Wag31 is a cell wall synthesis protein from Actinomycetes. The site addressed here, with an antibody Fv as the binder, lay mainly on two loops rich in arginine, glycine and proline.

Target sequence, possibly a single domain: MRDGRDGARGFGGGLTADDIRDVAFGKPPLGRSGYAQDAVDAFLDRIEGEFRSGRFTLTAADIREIAFARPRFGRRGYNEEEVDAFLDLIETEIRRRGGR

Starting Fv: VH: EVTLKESGPALVKPTQTLTLTCTFSGFSSNDPGVTLGWIRQPPGKALEWLANIDYIDETLYNPSLKNRLTISKDTSKNQVVLTMTNMDPVDTATYYCARLLNGVVDVWGQGTMVTVSS VL: DIQMTQSPSSLSASVGDRVTITCLASEDIDDDLAWYQQKPGKAPKLLIYAADQLMSGVPSRFSGSGSGTDYTLTISSLQPEDFATYYCQQNNDDPLTFGGGTKVEIK

Predicted structure:
């Protein structure tokens, strides 16, 4: 079993489409609702697709400005801090590849 | 302080429609991620989830009771209403109003006992 | 639907005993498990969420553990106020489902 940390996908530094596919997020603490899982998953699926194709319509600003819905029907969300940290990695990688 | 209080009839005849109202305070039903719901417990039996209504008024129902349940809310009155049609003696239970956050019930009402008998 | 099987259905114990209650899910529920305490004539009270996270104000003698399909509630030293029925509940998938309960009685 390979870890996504293996950052060795491609070479020694860049975030890859496989890293986006494989990321996992923890649970929010009870006092926080978290981000709706389907909303986060849909956005990351779009980003994974753009990383695989190499054709970017999303900008670094789009990543920084994204707002996720809260969970529906009393469902559990994703941990906000973990999602936000991963989005920071995505933003950095888009800038590295020459995005805005 | 968060509270939920159920109200409705204690006795219902078979085939009648049950309407239960939950009046709540200490939070808004529109607070993002907050969900209100109903759970019942027959005497001496396990808990059974019935229905949820979320912060944007979308509803979810227990499929084993489909077409018998309707849940609604009135944000201006701080109320959530459950309607259950075609009541039967097996529906005799304590009915709880519930607030859900992160998939768990963090606040329960006191419950209201509903007996269904001729 | 995810089936939740609690065992035992009842147990008798003395004050000071260590009590262990198990909850088995019919499929992996990824620690999406809560424990409730219910005393006679009262509504349930949330004790533990996310399998092992203790609610504020719940005594530290209560703990949760487990992963995947197998989960456990432990009371390390049973107190008189702990005689109650305990329920597990999964929130991994709809519909929300509860275990059948474990009644903890005075021996």
């Amino acid at each position: 079993m390979r870890d996504g940390r293996d950052g060795a996908r491609g070479f020694g530094g860049g975030l890859t489409a496989d890293d986006i596919r494989d990321v996992a997020f923890g649970k929010p603490p009870l006092g926080r609702s978290g981000y709706a899982q389907d909303a986060v998953d849909a956005f990351l699926d779009r980003i994974e697709g753009e990383f695989r194709s190499g054709r970017f319509t999303l900008t670094a600003a789009d990543i920084r400005e994204i707002a996720f819905a809260r969970p529906r029907f009393g469902r559990r969300g994703y941990n906000e801090e973990e999602v936000d940290a991963f989005l920071d990695l995505i933003e950095t990688e888009i800038r590295r590849r020459g995005g805005r | 302080e968060v509270t939920l209080k159920e109200s409705g009839p204690a006795l219902v005849k078979p085939t009648q429609t049950l309407t239960l109202t939950c009046t709540f305070s200490g939070f808004s039903s529109n607070d993002p991620g907050v969900t209100l719901g109903w759970i019942r417990q027959p005497p001496g039996k396990a808990l059974e989830w019935l229905a949820n209504i979320d912060y944007i008024d979308e509803t979810l129902y227990n499929p084993s009771l489909k077409n018998r349940l309707t849940i609604s809310k009135d944000t201006s009155k701080n109320q959530v209403v459950l309607t259950m049609t075609n009541m039967d003696p097996v529906d005799t239970a304590t009915y709880y109003c519930a607030r859900l956050l992160n998939g768990v019930v963090d606040v329960w009402g006191q419950g209201t006992m509903v007996t269904v008998s001729s | 639907d995810i089936q939740m099987t609690q065992s035992p259905s009842s147990l008798s114990a003395s004050v000071g005993d260590r009590v262990t209650i198990t909850c088995l899910a019919s499929e992996d529920i990824d620690d999406d498990l809560a424990w409730y305490q219910q005393k006679p004539g009262k509504a349930p009270k949330l004790l533990i969420y996310a399998a092992d996270q203790l609610m504020s104000g719940v005594p530290s003698r209560f703990s949760g553990s487990g992963s995947g399909t197998d989960y456990t509630l432990t009371i390390s030293s049973l107190q008189p106020e702990d005689f109650a029925t305990y329920y597990c509940q999964q929130n991994n998938d709809d519909p929300l489902t509860f275990g059948g309960g474990t009644k903890v009685e005075i021996k």

Every complex described was a computed model, and every binding outcome a prediction from those models rather than a measurement. Heavy and light chain residues carry the prefixes H: and L:, target residues carry none, and numbering is sequential along each chain. Each variant was made from, and compared with, the best design so far, called the parent.

## Variant 1: H:N102Q

H:Asn102, in CDR-H3, hydrogen-bonded to the backbone of Pro29, Leu30 and Arg32 and rested against Ser33. Lengthening it to glutamine left the modelled interaction about the same, and the parent was kept. Glutamine retained the bonds to Pro29 and Arg32, suggesting that a longer amide could do much of the same job.

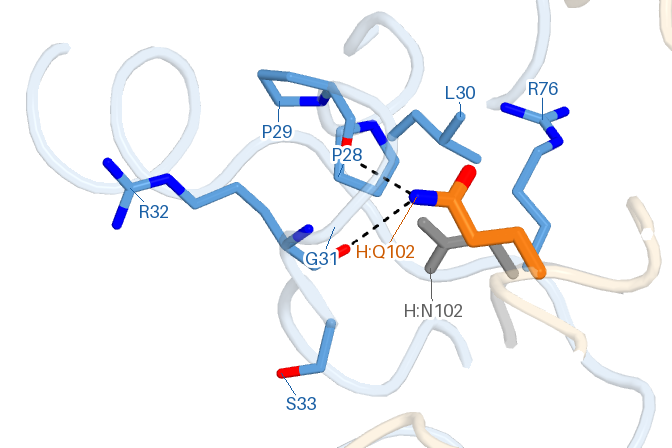
H:N102Q, with the old side chain in gray, the new one in orange, and target residues including Pro29, Leu30 and Arg32 in blue. Each close-up shows one of several predicted models, with close polar atoms joined by dashes; the text counts only contacts that most of the models share.

## Variant 2: H:T35S and H:N102D

Serine replaced H:Thr35, which touched Phe73 and bonded to the Gly74 backbone, and aspartate replaced the backbone-binding H:Asn102. The modelled interaction became far weaker, with no reliable placement of the Fv. An aspartate side chain cannot donate hydrogen bonds to backbone carbonyls, a plausible cause, although the mutations were not separated.

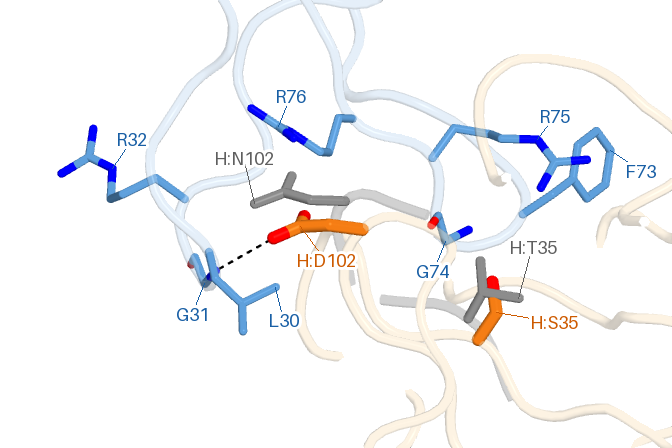
H:N102D and H:T35S, shown with Leu30, Arg32, Phe73 and Gly74.

## Variant 3: H:G103D and L:D30W

H:Gly103, which bonded backbone to backbone with Gly74, became aspartate. L:Asp30, salt-bridged to Lys27 and Arg76, became tryptophan. Together they greatly weakened the modelled interaction and left the pose uncertain. A side chain at H:103 may have crowded the target backbone, while tryptophan could not supply the salt bridges.

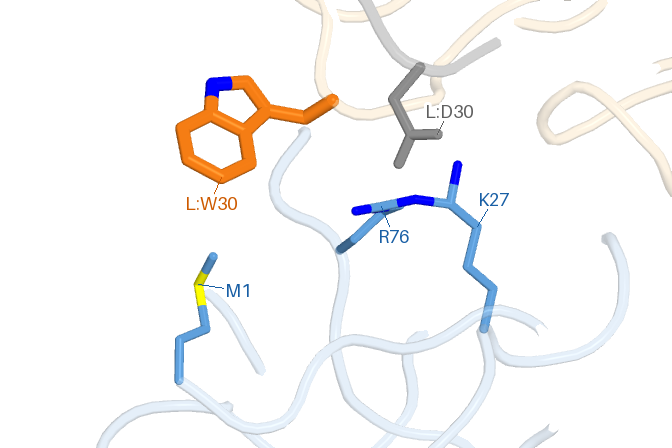
L:D30W, shown with Met1, Lys27 and Arg76.

## Variant 4: H:N102Y and H:G103E

Tyrosine replaced H:Asn102 beside the Pro29 loop, and glutamate replaced H:Gly103 opposite Gly74. The result was a much weaker modelled interaction. No dependable pose emerged, but both original residues bonded to target backbone, so this turn probably had little room for two large side chains.

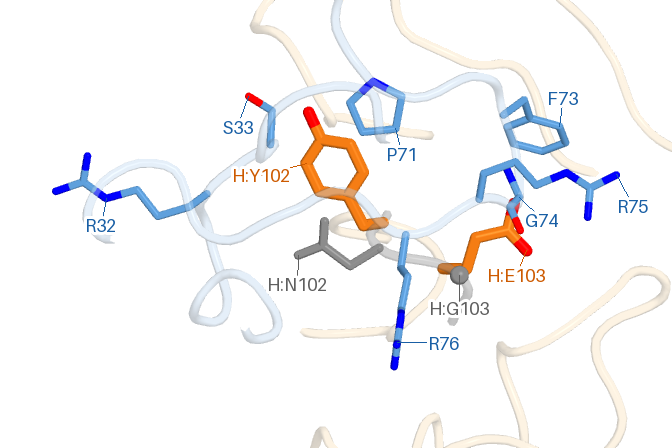
H:N102Y and H:G103E, shown with Arg32, Ser33, Phe73 and Gly74.

## Variant 5: H:N102D and L:D94T

Aspartate at the backbone-binding H:Asn102 was paired with threonine at L:Asp94, the salt-bridge partner of Arg75. The modelled interaction weakened sharply, and the binding geometry was unresolved. Loss of the amide, loss of the charge pair, or both could have been responsible.

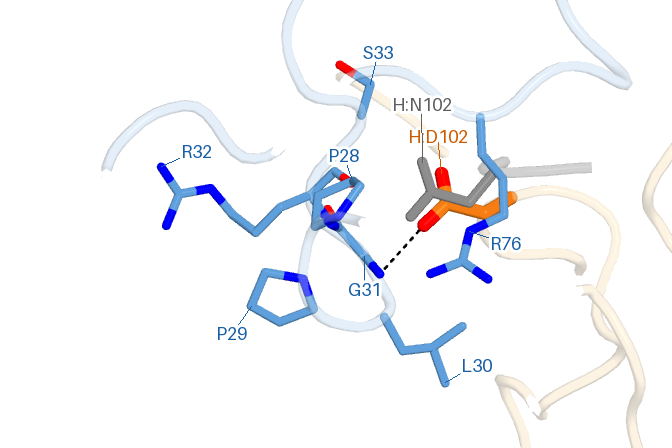
H:N102D, shown with Pro28 through Ser33 and Arg76.

## Variant 6: L:D31S

L:Asp31, which only grazed Lys27, was changed to serine. The modelled interaction was essentially unchanged, so the starting design remained the parent. Serine made equally little contact, consistent with a peripheral position whose charge mattered little in this parent.

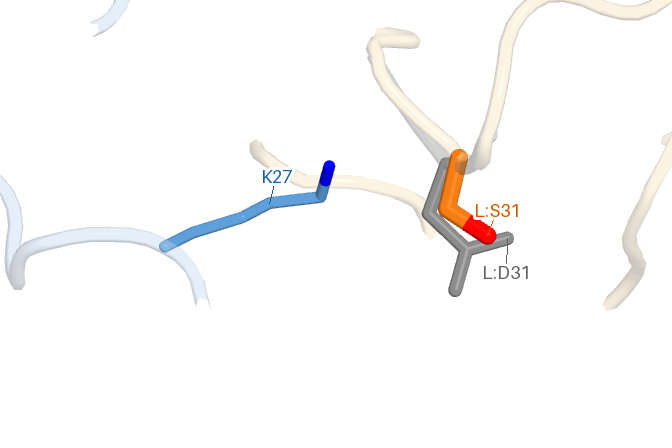
L:D31S, shown with Lys27.

## Variant 7: H:T35A and H:L60I

H:Thr35 and H:Leu60 both lay against Phe73, and the threonine also bonded to the Gly74 backbone. With alanine and isoleucine in their places, the modelled interaction got stronger, and this variant became the parent.

Both new residues still contacted Phe73. Alanine gave up the bond to Gly74, but the backbone of H:Asn102 gained one. Reshaped nonpolar surfaces may have seated the phenyl ring better, though neither mutation was tested alone.

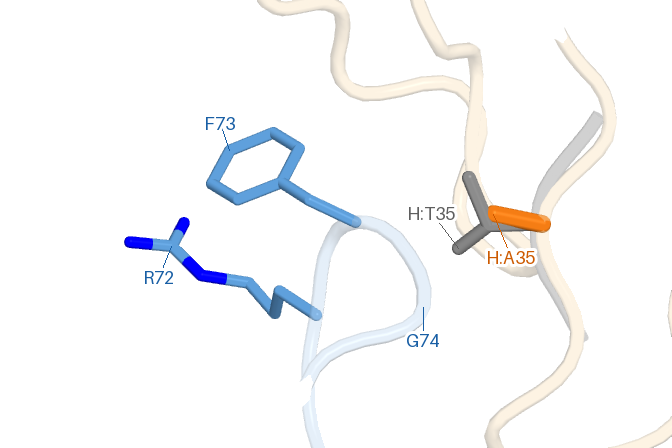
H:T35A, shown with Arg72, Phe73 and Gly74.

## Variant 8: H:P32K and H:D54L

Lysine replaced H:Pro32, which leaned on Arg70. Leucine replaced H:Asp54, which contacted Arg72 and Phe73 and bonded to the Phe73 backbone. A far weaker modelled interaction followed, without a trustworthy pose. Adding a positive charge and removing a negative one probably suited this arginine-rich loop poorly.

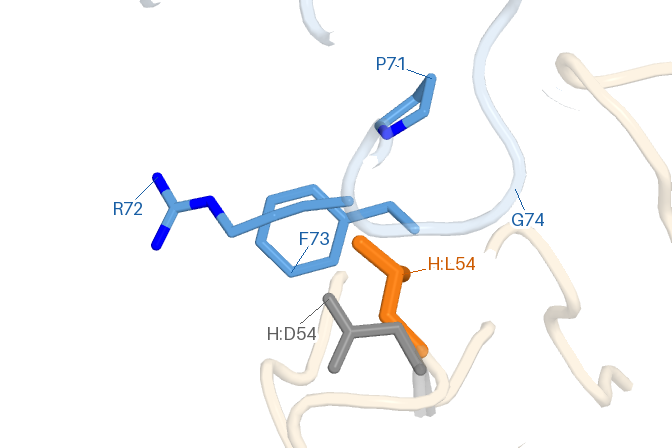
H:D54L laid onto the parent's pose, with Pro71 through Gly74.

## Variant 9: H:N102D and L:D32P

H:Asn102, still bonded to the Pro29, Leu30 and Arg32 backbone, became aspartate. L:Asp32, which paired with Lys27 and Arg76 but sat near the like-charged Asp3, became proline. The modelled interaction got weaker.

The new aspartate kept its main-chain bond to Gly74 but lost the bonds to the Pro29 loop, and proline scarcely reached Arg76. L:Asp31 picked up a salt bridge to Lys27, apparently too little to offset these losses.

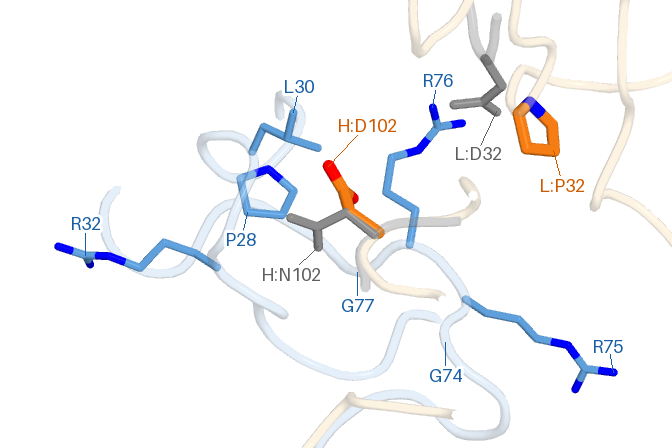
H:N102D and L:D32P, shown with Leu30, Arg32, Gly74 and Arg76.

## Variant 10: H:N52T and H:Y55V

In CDR-H2, H:Asn52 bonded to the Phe73 backbone, while H:Tyr55 lay along Arg70 and bonded to its backbone. Changing them to threonine and valine weakened the modelled interaction. Threonine touched Phe73 without the hydrogen bond, and valine made little contact with Arg70. The short, branched valine probably lacked the reach of tyrosine, although either mutation could have contributed.

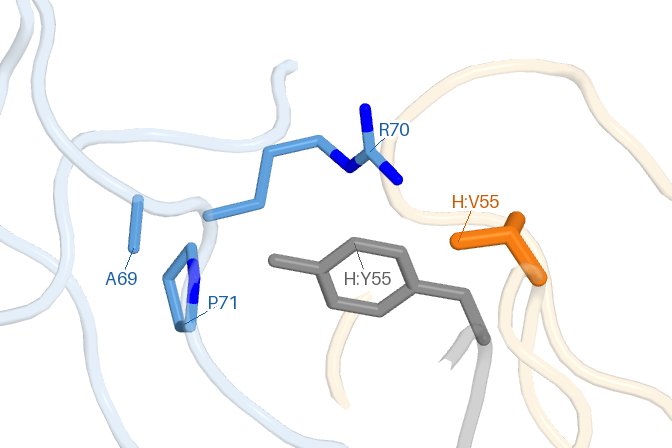
H:Y55V, shown with Ala69, Arg70 and Pro71.

## Variant 11: H:L101V

H:Leu101, resting on Gly31 and Ser33, was shortened to valine. This made no appreciable difference to the modelled interaction and was not carried forward. Valine lost those contacts and only brushed Gly74, but H:Asn102 now touched Pro28 and Ser33, which may have compensated.

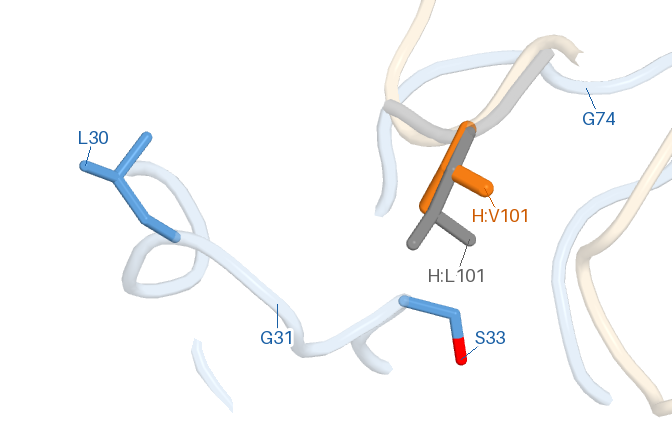
H:L101V, shown with Leu30, Gly31, Ser33 and Gly74.

## Variant 12: H:D54L and H:T59K

Leucine took the place of H:Asp54 beside Arg72 and Phe73, and lysine that of H:Thr59, which was at the edge of contact with Phe73. The modelled interaction was much weaker, and the Fv could not be placed with confidence. As in variant 8, a shift toward positive charge near a basic loop was a likely cause.

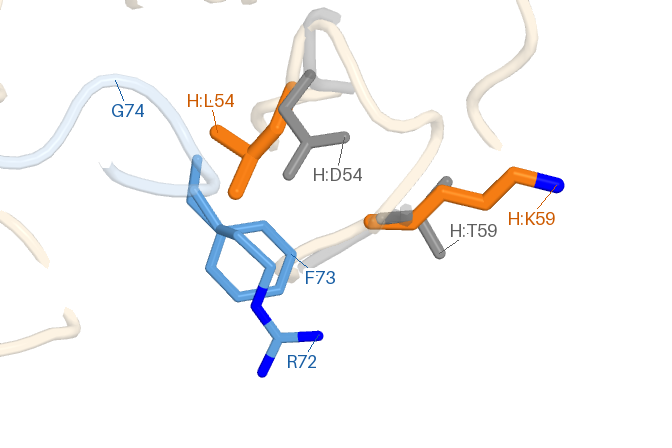
H:D54L and H:T59K laid onto the parent's pose, with Arg72, Phe73 and Gly74.

## Variant 13: H:N52W

H:Asn52, with its hydrogen bond to the Phe73 backbone, was changed to tryptophan. This strengthened the modelled interaction, and the mutation joined H:T35A and H:L60I in the parent.

The tryptophan itself hardly touched Phe73, so direct contact did not explain the gain. H:Leu100 now packed against Phe73 and Gly74, while some polar contacts disappeared, including the salt bridge from H:Glu58 to Arg72. The large ring may have acted indirectly by rearranging its neighbours.

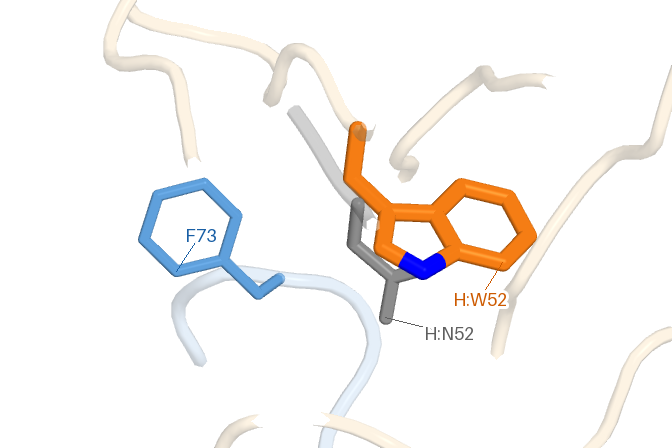
H:N52W, shown with Phe73.

## Variant 14: H:D54L and H:N102D

H:Asp54, salt-bridged to Arg72 in this parent, became leucine. H:Asn102, bonded to the backbone of Pro28, Pro29 and Arg32, became aspartate. The modelled interaction got far weaker, with no credible pose. Net charge was unchanged, which suggested that the placement of acid and amide groups mattered beyond overall charge.

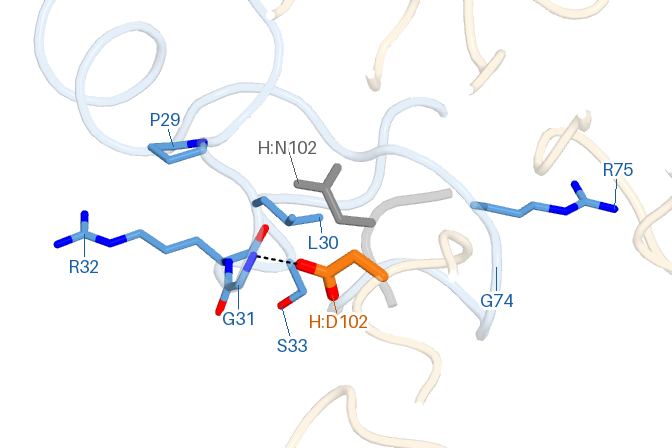
H:N102D, shown with Pro29 through Ser33, Gly74 and Arg75.

## Variant 15: H:D54V and L:D31Q

Valine replaced H:Asp54 at Arg72 and Phe73, and glutamine replaced L:Asp31, which only skimmed Lys27 and Arg76. The pair severely weakened the modelled interaction and gave no reliable geometry. Since L:31 had earlier tolerated serine, removal of the acid beside Arg72 was the likelier cause, though it was not isolated.

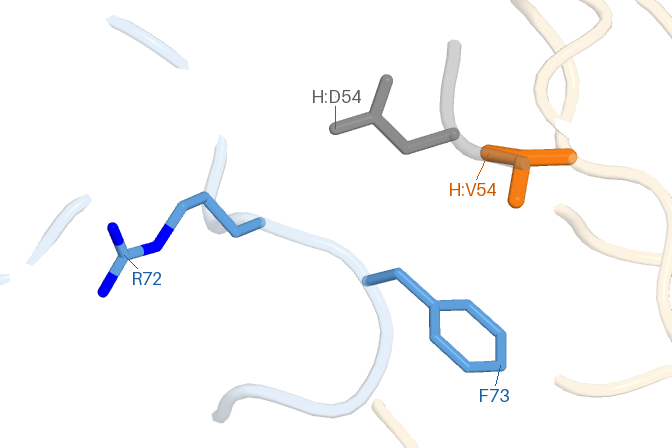
H:D54V, shown with Arg72 and Phe73.

## Variant 16: H:L101F and L:D94Q

H:Leu101, against Gly31 and Ser33, became phenylalanine. L:Asp94, which touched Phe73 and paired with Arg75, became glutamine. The modelled interaction grew stronger, and both mutations passed into the parent.

Phenylalanine covered Arg32 as well as Gly31 and Ser33, and glutamine lay against Phe73 and Arg75 without a salt bridge. Arg76 exchanged its partner L:Asp32 for L:Asp30. Broader packing may have outweighed the lost charge at L:94, but the share of each mutation remained unknown.

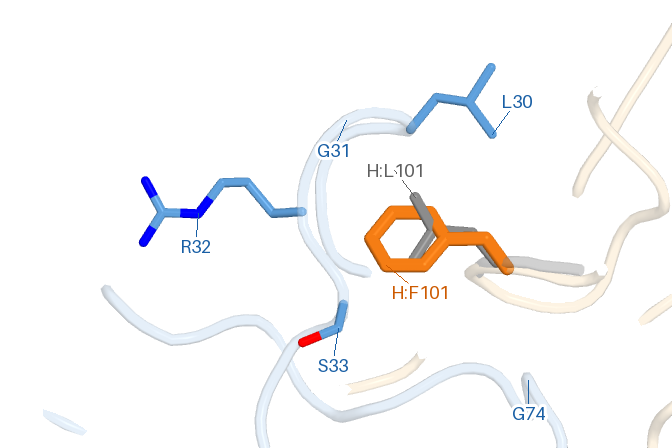
H:L101F, shown with Leu30 through Ser33 and Gly74.

## Variant 17: H:P32N and H:Y55H

H:Pro32 and H:Tyr55 both contacted Arg70, with the tyrosine also bonding to its backbone and touching Arg72. Substituting asparagine and histidine made the modelled interaction far weaker.

The packing contacts persisted and L:Asp32 regained salt bridges, but the bond to the Arg70 backbone was gone. That loss, or the loss of proline's rigidity, may have contributed, although the contacts did not account for so large a decline.

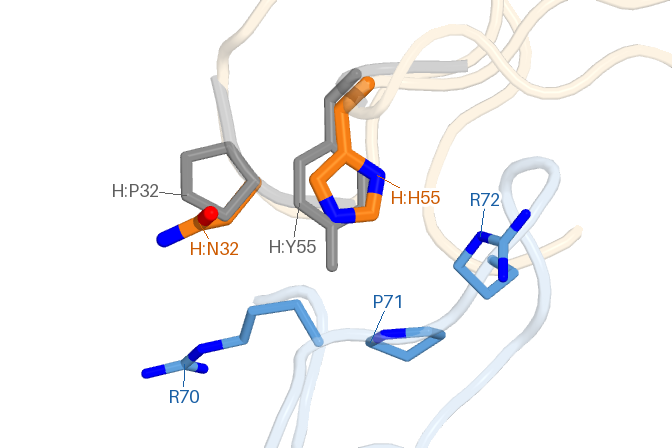
H:Y55H and H:P32N, shown with Arg70, Pro71 and Arg72.

## Variant 18: H:P32L and H:N102G

Leucine replaced H:Pro32 at Arg70, and glycine removed the H:Asn102 side chain from the backbone of Pro29, Leu30 and Arg32. The modelled interaction weakened, and the parent was retained. Leucine still touched Arg70, whereas glycine kept only the main-chain bond to Gly74. The missing amide offered the simplest explanation, though a cost from replacing proline could not be excluded.

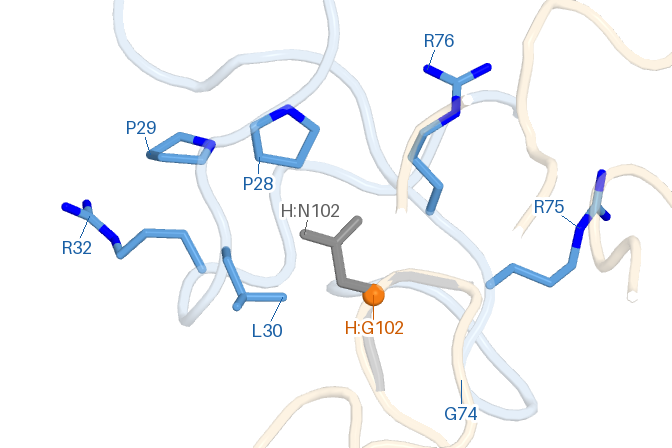
H:N102G, shown with Pro29, Leu30, Arg32 and Gly74.

## The final design

Variant 16 was the best overall, carrying H:T35A, H:N52W, H:L60I, H:L101F and L:D94Q. Its modelled interaction was far stronger than that of the starting Fv, and its interface was predicted with confidence.

Final Fv: VH: EVTLKESGPALVKPTQTLTLTCTFSGFSSNDPGVALGWIRQPPGKALEWLAWIDYIDETIYNPSLKNRLTISKDTSKNQVVLTMTNMDPVDTATYYCARLFNGVVDVWGQGTMVTVSS VL: DIQMTQSPSSLSASVGDRVTITCLASEDIDDDLAWYQQKPGKAPKLLIYAADQLMSGVPSRFSGSGSGTDYTLTISSLQPEDFATYYCQQNNDQPLTFGGGTKVEIK

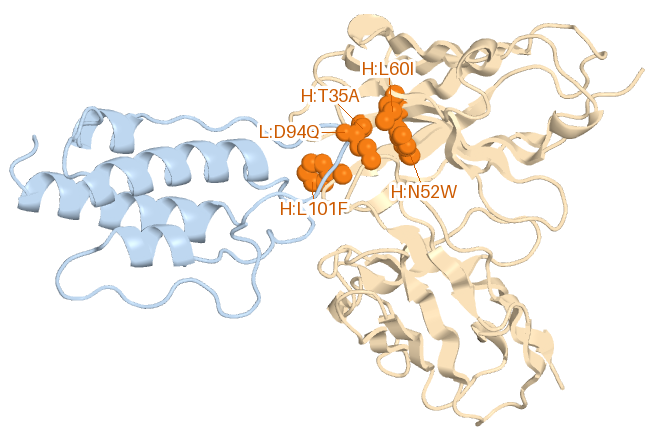
The final complex, with the target in pale blue, the binder in pale orange, and side chains that differ from the start as orange spheres.

## What the predictions favored

The predictions favored a nonpolar seat for Phe73, formed by H:Ala35, H:Ile60 and H:Leu100, with tryptophan at H:52 apparently helping indirectly. An aromatic residue at H:101 across Gly31 to Ser33 was favored in combination with a neutral glutamine at L:94 beside Arg75.

They also favored hydrogen bonds to the target's exposed backbone: an amide at H:102 for the Pro29 loop, glycine at H:103 opposite Gly74, and tyrosine at H:55, together with H:Pro32, at Arg70. Acids appeared most useful at particular places, namely H:54 beside Arg72 and CDR-L1 near Lys27 and Arg76.

The changes to avoid were aliphatic residues at H:54, aspartate, tyrosine or glycine at H:102, acids at H:103, replacement of H:Pro32 or H:Tyr55, and added lysines near the arginine-rich loop. Each was tried only alongside another mutation, so the predicted penalties were best supported where they recurred most, at H:54 and H:102.